# Tuning a minibinder against a Patescibacteria Nudix hydrolase domain

The target is a Nudix hydrolase domain-containing protein from the Patescibacteria group.

Target sequence: MNQSPDLVNEIIWEGKPIRFELYLSSDFSGISGASQVYAFVLDNQNRLLLVSPEDKKWNLPGGTIESGETYLETLKREVYEEAAIVIDEKTAKPFFYQKVLDKNKKNEWVLGTIQIRFVCRMTKQDKFVLDPGGNTKNQIFVPISELSQYLLWGGTTEFIKKNILNFLPE

Starting binder, a 72-residue minibinder: QVVVVENLEDLSFNELQNIFRMLEAFVKRAREEGDDDEETEEEKKRLKRLAKYLKKSGYPSSPLTLFEEVVQ

Co-folded model of the target and the binder:
């Protein structure tokens, strides 16, 4: 079934619009061309893991899919690299994906890339050690109700808060 | 619902990385097809400017690593 996006964000950069389309999804099997995986890692109190560099711009853990990795392998690796957290892989489930689109010279929207987002539980947190070459330094768990104080993404943060309770892992 | 953001400083790191990946994909496809037209050069310049912004802003280094691979 073709689906309209659940949220659309646009920016204007250097006179050109760039469009972000967010799609709630319980199944990523039909997606091709995903470049990144991000994690909504929840503790047993449903607090959400956020990470930041030293300047306190909070973000989700995640990053680029490396050659030969499955989505779950990327998810597991990125969360551990940025937070020393071992995810509970059997709880990982789709939440939403995002398409990023640019306009070509013919003024047509062209798909650039797709980013996958999972929700999952954690099993444990090891002692965090700063990764050489990485910028992530801080980790916190925040209640979902307080998320807008940390993720300053406007409508996207409200989209997350509105929908994540329907996607919580058992 | 459409939310328009006019400045890069109002974007999340995830959104900035997403833009970087999109531009990178354009440049890589053009390189593989042997295209060195004006559009390809403009996209390389946009990618370079975004990489400089990300580095100056202190965001994680992942886009900067790929920046060097793409614009070489």
């Amino acid at each position: 079934m073709n689906q309209s996006p659940d949220l659309v964000n646009e920016i204007i950069w250097e006179g050109k619009p760039i469009r972000f389309e967010l799609y709630l999804s319980s199944d990523f099997s039909g997606i091709s061309g995903a470049s990144q995986v991000y994690a909504f890692v929840l503790d047993n109190q449903n607090r959400l893991l956020l990470v930041s560099p030293e300047d306190k711009k909070w973000n989700l853990p995640g990053g680029t899919i490396e050659s030969g990795e499955t989505y779950l392998e990327t998810l597991k690796r990125e969360v551990y690299e940025e937070a020393a957290i071992v995810i509970d892989e059997k709880t990982a489930k789709p939440f939403f994906y995002q398409k990023v689109l640019d306009k070509n010279k013919k003024n047509e929207w062209v798909l650039g890339t797709i980013q996958i987002r999972f929700v999952c539980r954690m099993t444990k947190q090891d002692k965090f050690v700063l990764d050489p070459g990485g910028n992530t330094k801080n980790q916190i768990f925040v209640p979902i109700s307080e998320l807008s104080q940390y993720l300053l993404w406007g409508g996207t943060t409200e989209f997350i808060k509105k929908n994540i309770l329907n996607f919580l892992p058992e | 619902q459409v939310v328009v953001v006019e400045n890069l400083e109002d974007l999340s790191f995830n959104e900035l990385q997403n833009i970087f990946r999109m531009l990178e994909a354009f440049v890589k496809r053009a390189r593989e097809e042997g295209d060195d037209d004006e559009e390809t050069e403009e996209e390389k310049k946009r990618l370079k400017r975004l990489a400089k912004y990300l580095k100056k802003s202190g965001y994680p280094s992942s886009p900067l690593t790929l920046f060097e691979e793409v614009v070489q």

All structures and outcomes here are computed predictions, with no experiment to confirm them.

1. The first mutant is L11T, in the binder's N-terminal loop, where L11 rests against the target's I11. The substitution is predicted to reduce affinity, and the model cannot place the mutant on the target with confidence. Threonine is shorter and more polar than leucine, so it may be a poor partner for isoleucine, though that is hard to judge without a reliable structure. The starting design remains the running best.

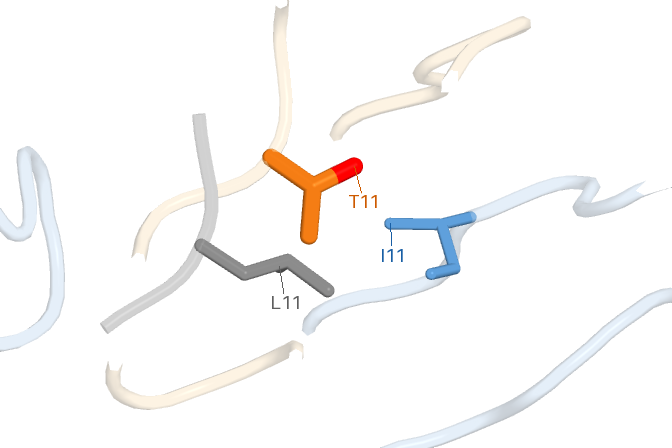
L11T beside the target's I11, with the old side chain in gray, the new one in orange and the target in blue. In every panel, a dashed line is a polar contact in that particular model; the text counts only contacts that most of the models share.

2. L50P changes a leucine in the binder's second helix that touches the target's W13. Predicted binding deteriorates, again with no trustworthy placement of the binder. Proline lacks the backbone NH that a helix uses for hydrogen bonding, so the problem could lie in the binder's fold as much as in the contact. L50 stays.

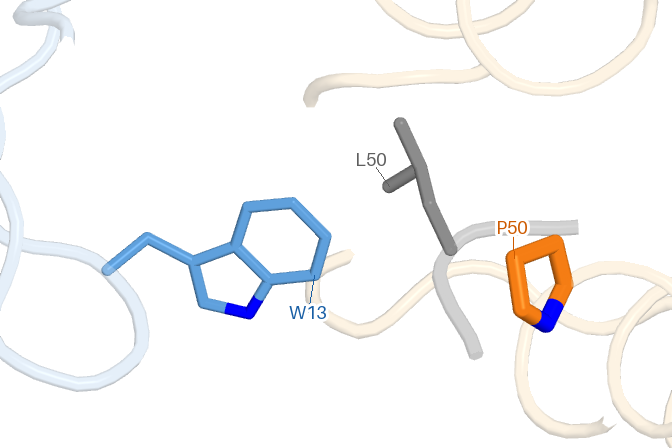
L50P overlaid on the earlier design's pose, with the target's W13.

3. R21F sits in the binder's first helix, where the arginine hydrogen-bonds to the target's T64. Introduce it and what you get is a large improvement in predicted binding. F21 lies against the target's Q36, and its neighbors adjust: the binder's N14 trades the target's N59 for W153, while Q17 picks up a hydrogen bond to N59. A flat ring probably suits this surface better than a flexible, charged chain does. The mutant becomes the running best.

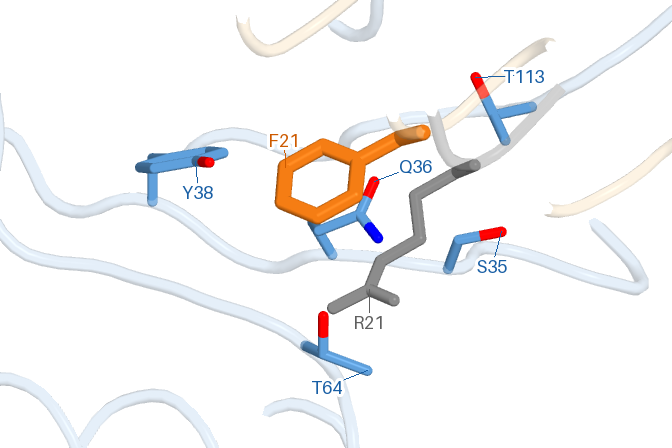
R21F with the target's S35, Q36, Y38, T64 and T113.

4. F21Y+E39N alters that ring on the target's Q36, along with a second-helix glutamate that touches the target's N104 and K105 and hydrogen-bonds to the K105 backbone. Following these substitutions, modelled binding is essentially unaltered. Y21 still meets Q36, and N39 keeps only a contact with K105. Unless the effects cancel, the added hydroxyl is tolerated and the lost hydrogen bond matters little. Neither substitution is kept.

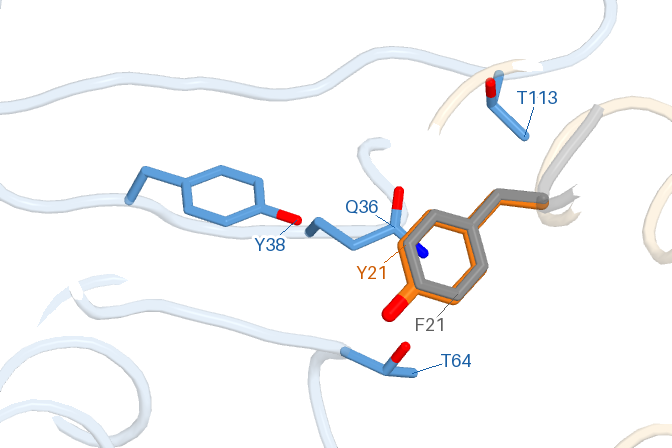
F21Y with the target's Q36, Y38, T64 and T113.

5. E43K+R49K changes two residues in the binder's second helix. E43 sits near the target's D102, which is also negative, and R49 forms a salt bridge with the target's E14. Carrying both, the binder is predicted to bind better than the running best. K43 now forms a salt bridge with D102, as the binder's R46 gives up its own. K49 keeps the bridge to E14 and also touches the target's W13. Turning repulsion into attraction is an appealing explanation, but neither substitution is tested alone. Both are carried forward.

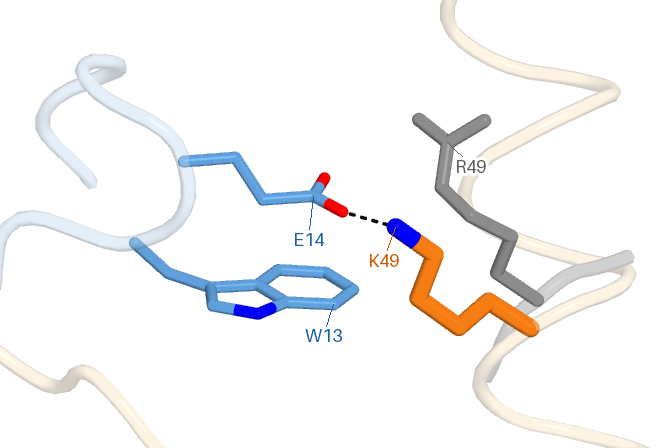
R49K with the target's W13 and E14.

6. Q17T+F26Y targets the binder's first helix, where Q17 hydrogen-bonds to the target's N59 and F26 nestles among the target's D102, V110, L111 and G112. The pair makes predicted binding weaker. Neither new residue holds a consistent contact, and the binder's R29 loses its hydrogen bonds to the backbone of L111 and G112. Threonine may be too short to reach, and tyrosine's hydroxyl may not fit the site; either could be responsible. Both are dropped.

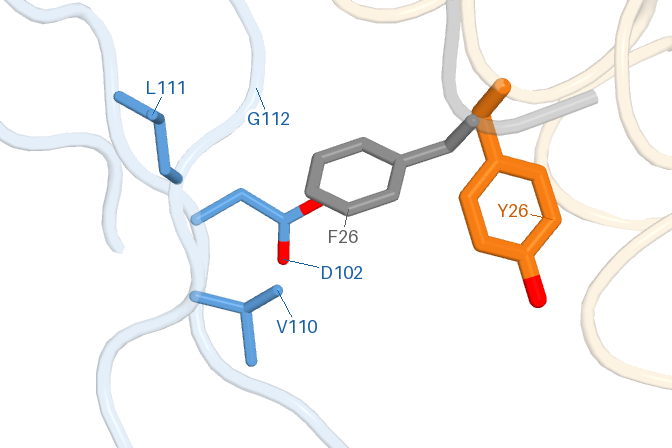
F26Y with the target's D102, V110, L111 and G112.

7. F21M+R46K replaces the ring on the target's Q36 and a well-connected second-helix arginine. R46 lies along the target's W13 and K16, hydrogen-bonds to the W13 backbone and pairs with E14. This combination is affinity-reducing in the model. M21 still reaches Q36, but K46 retains only the contact with W13. Lysine probably cannot reproduce the spread of interactions that arginine's broad tip offers, although losing the ring may also contribute. The running best stands.

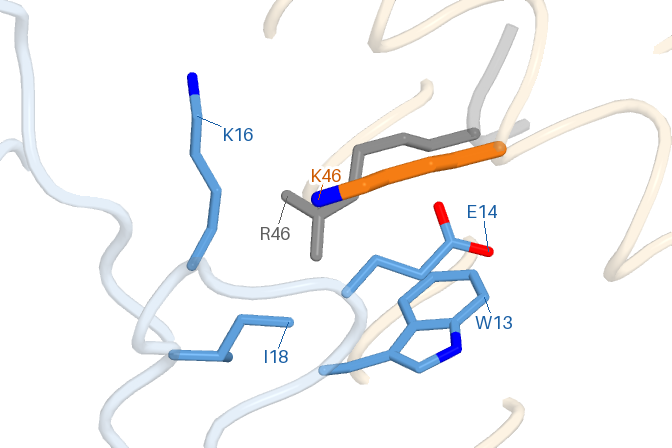
R46K with the target's W13, E14, K16 and I18.

8. N18L changes a polar first-helix residue that sits against the target's F20 and V100. Computed binding improves. L18 keeps these partners and extends to the target's Q98 and Q115, while the binder's N14 gains a hydrogen bond to Q98. Leucine is close to asparagine in size, and it likely covers this hydrophobic patch without the cost of burying an amide. N18L joins the running best.

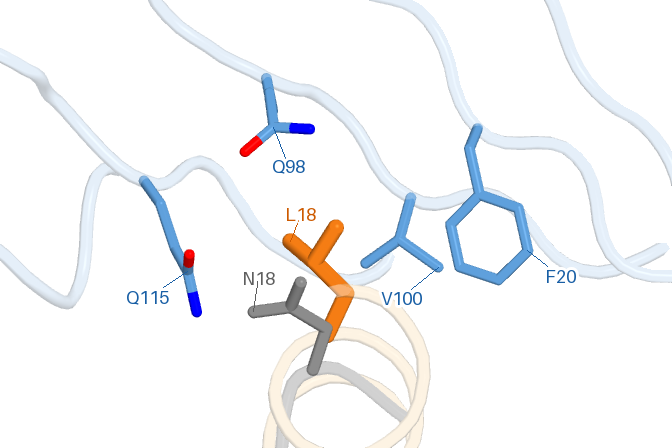
N18L with the target's F20, Q98, V100 and Q115.

9. N14T+R29K changes both ends of the binder's first helix. N14 hydrogen-bonds to the target's Q98 and touches W153, and R29 hydrogen-bonds to the backbone of the target's L111 and G112. Make these substitutions and predicted binding declines. T14 keeps W153 but loses Q98, K29 finds no lasting partner, and the binder's F26 slips from the target's D102 and V110. The helix seems to loosen at both ends, so the blame cannot be assigned to one. Neither is adopted.

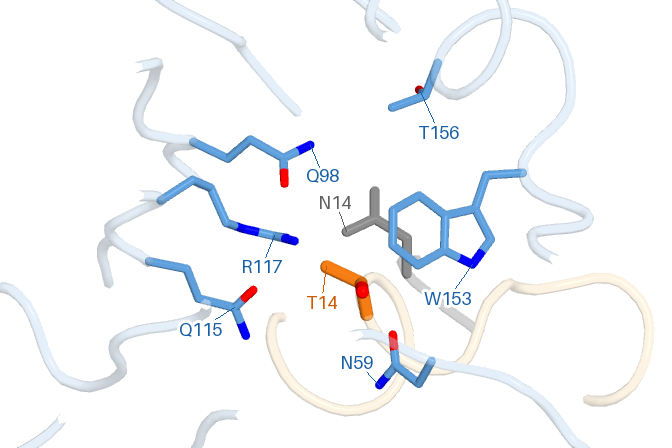
N14T with the target's N59, Q98, Q115, R117, W153 and T156.

10. Q17E puts a charge on a first-helix residue that now hydrogen-bonds to the target's Y38 and N59. Predicted binding is about the same afterward. E17 holds on to Y38 and lets go of N59. Glutamate has glutamine's reach and can still accept a hydrogen bond from tyrosine, which may be enough here. The running best keeps Q17.

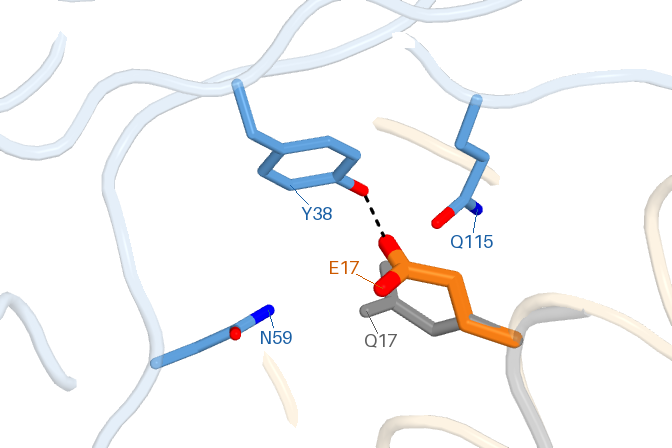
Q17E with the target's Y38, N59 and Q115.

11. In V3I+N14E, the binder's V3 belongs to the N-terminal stretch and makes backbone hydrogen bonds with the target's E10 and I12, while N14 contacts the target's Q98 and W153. The mutant is expected to bind worse than the running best. I3 preserves the backbone pairing. E14 on the binder stays by W153 and swaps the Q98 hydrogen bond for a salt bridge with the target's R117, and the binder's Q17 loses the target's Y38. The new bridge may not repay the cost of partly burying a charge, though V3I cannot be cleared. Both are discarded.

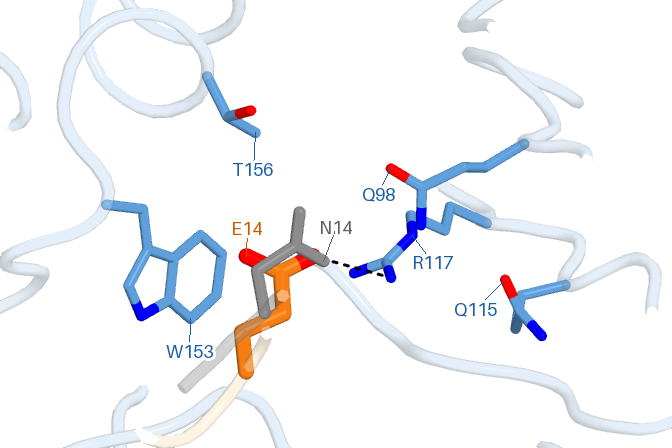
N14E with the target's Q98, Q115, R117, W153 and T156.

12. N14D+F21Y changes the same asparagine, by the target's Q98 and W153, together with the ring on the target's Q36. Together they weaken modelled binding. D14 also exchanges Q98 for a salt bridge with the target's R117, and Y21 adds a hydrogen bond to the target's Y38. Since F21Y appeared harmless in mutant 4, suspicion falls on the aspartate. Every mutant that replaces N14 loses the Q98 bond and fares worse, but each carries a second substitution. The running best is unchanged.

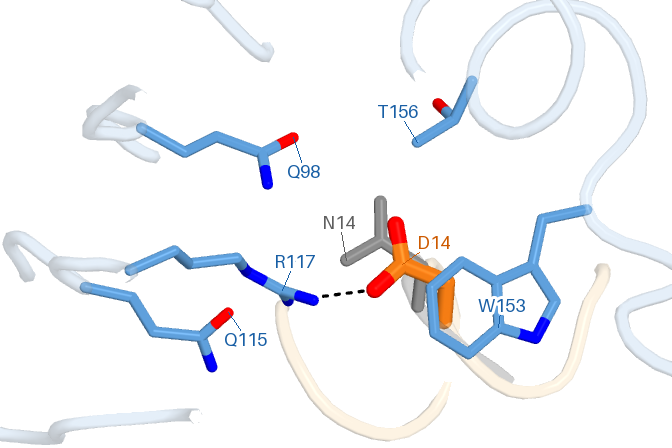
N14D with the target's Q98, Q115, R117, W153 and T156.

13. S12L+Y59M involves two binder loops: S12 touches the target's W153, and Y59 leans on the target's K57. Predicted binding is greatly reduced. L12 still meets W153, while M59 leaves K57 and makes a backbone hydrogen bond to the target's N135. Along the first helix, N14, Q17 and L18 lose contacts with the target's Q98 or Y38. The bulkier leucine might nudge that helix out of place, but the contacts do not clearly explain so large a drop. Neither substitution survives.

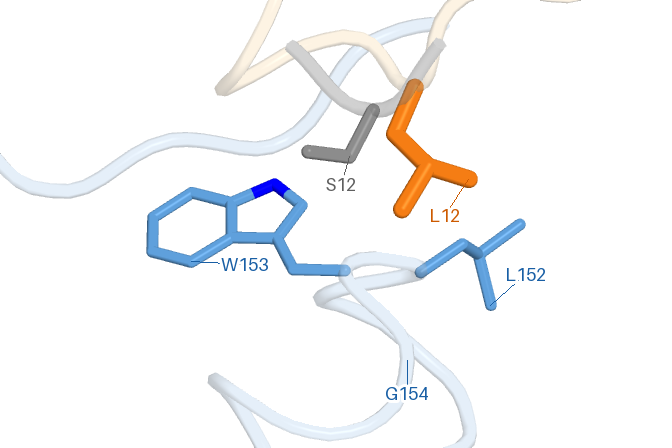
S12L with the target's L152, W153 and G154.

14. I19W+S61P changes a first-helix isoleucine tucked among the target's W13, I18 and F20, and a third-helix serine whose backbone hydrogen-bonds to the target's N135. This is predicted to be a strongly affinity-reducing change, and the model settles on no reliable arrangement of the complex. Tryptophan may be too large for the hydrophobic site, and proline could disturb the backbone interaction. The two effects cannot be separated, and both substitutions are set aside.

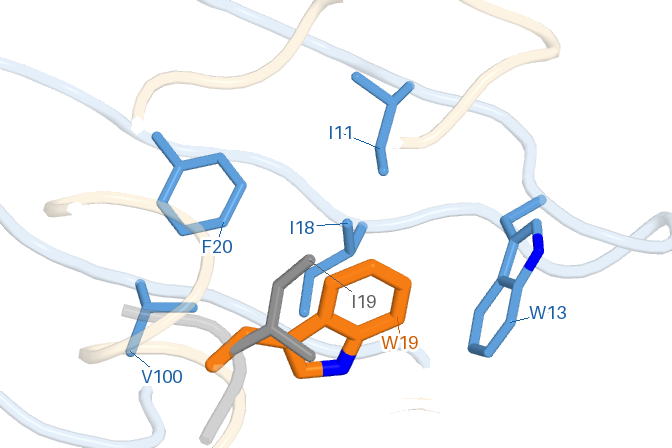
I19W with the target's I11, W13, I18, F20 and V100.

15. L8F enlarges a residue in the binder's N-terminal loop that touches the target's W13. Computed binding deteriorates. F8 still contacts W13, but the binder's F26 loses the target's D102, V110 and L111. The larger ring might shift how the binder sits, although the local contacts offer no clear reason. L8 is retained.

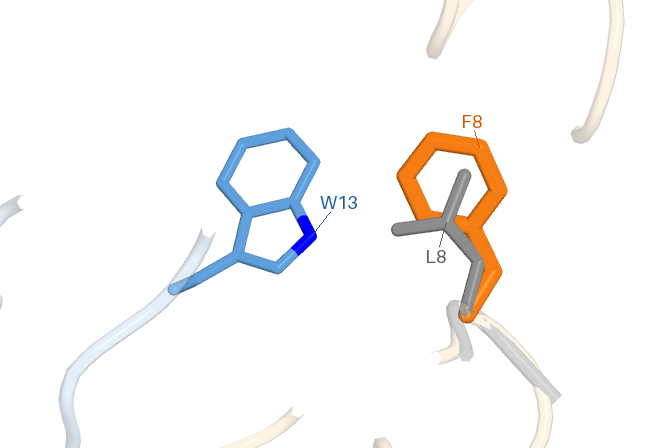
L8F with the target's W13.

16. S61R replaces the third-helix serine whose backbone hydrogen-bonds to the target's N135. Introduce it and there is no real shift in predicted binding. R61 only grazes N135, which suggests that this position contributes little and has room for a long side chain. The substitution is not kept.

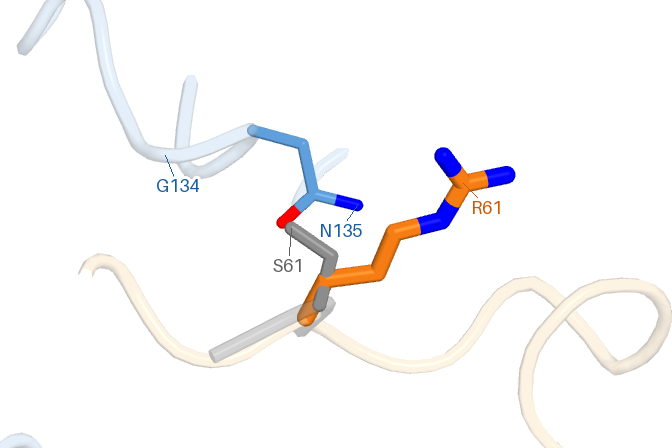
S61R with the target's G134 and N135.

The best design overall comes from mutant 8 and carries N18L+R21F+E43K+R49K. It is predicted to bind far better than the starting design, and its interface is modelled with confidence.

Final binder: QVVVVENLEDLSFNELQLIFFMLEAFVKRAREEGDDDEETEEKKKRLKKLAKYLKKSGYPSSPLTLFEEVVQ

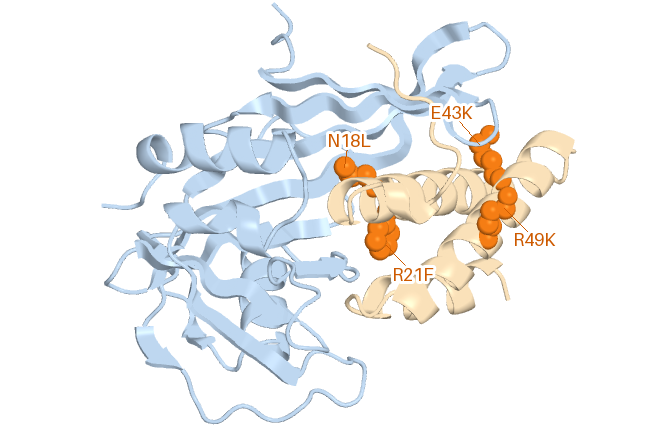
The final complex, with the target in pale blue, the binder in pale orange and the side chains that differ from the start as orange spheres.

So what does this target want? The predictions favor a first helix with well-fitted hydrophobic side chains: leucine at binder position 18 against the target's F20 and V100, and an aromatic ring at 21 against the target's Q36. These are the gains traced to single substitutions. The binder's I19, M22 and F26 extend that surface, and its V3 and V5 pair with the target's strand at E10 and I12 through the backbone.

Around this core, the predictions favor keeping the binder's neutral N14 by the target's Q98, glutamine or glutamate at 17 for the target's Y38, and arginines at 29 and 46 for hydrogen bonds to the target's backbone. Lysines at 43 and 49 help as a pair near the target's acidic D102 and E14, although K43's salt bridge does not persist in the final model.

The predictions argue against threonine at binder position 11, phenylalanine at 8 and proline at 50. More tentatively, since the evidence comes from paired substitutions, avoid extra bulk at 12, 19 or 26, an acid at 14, and lysine in place of the arginines at 29 and 46.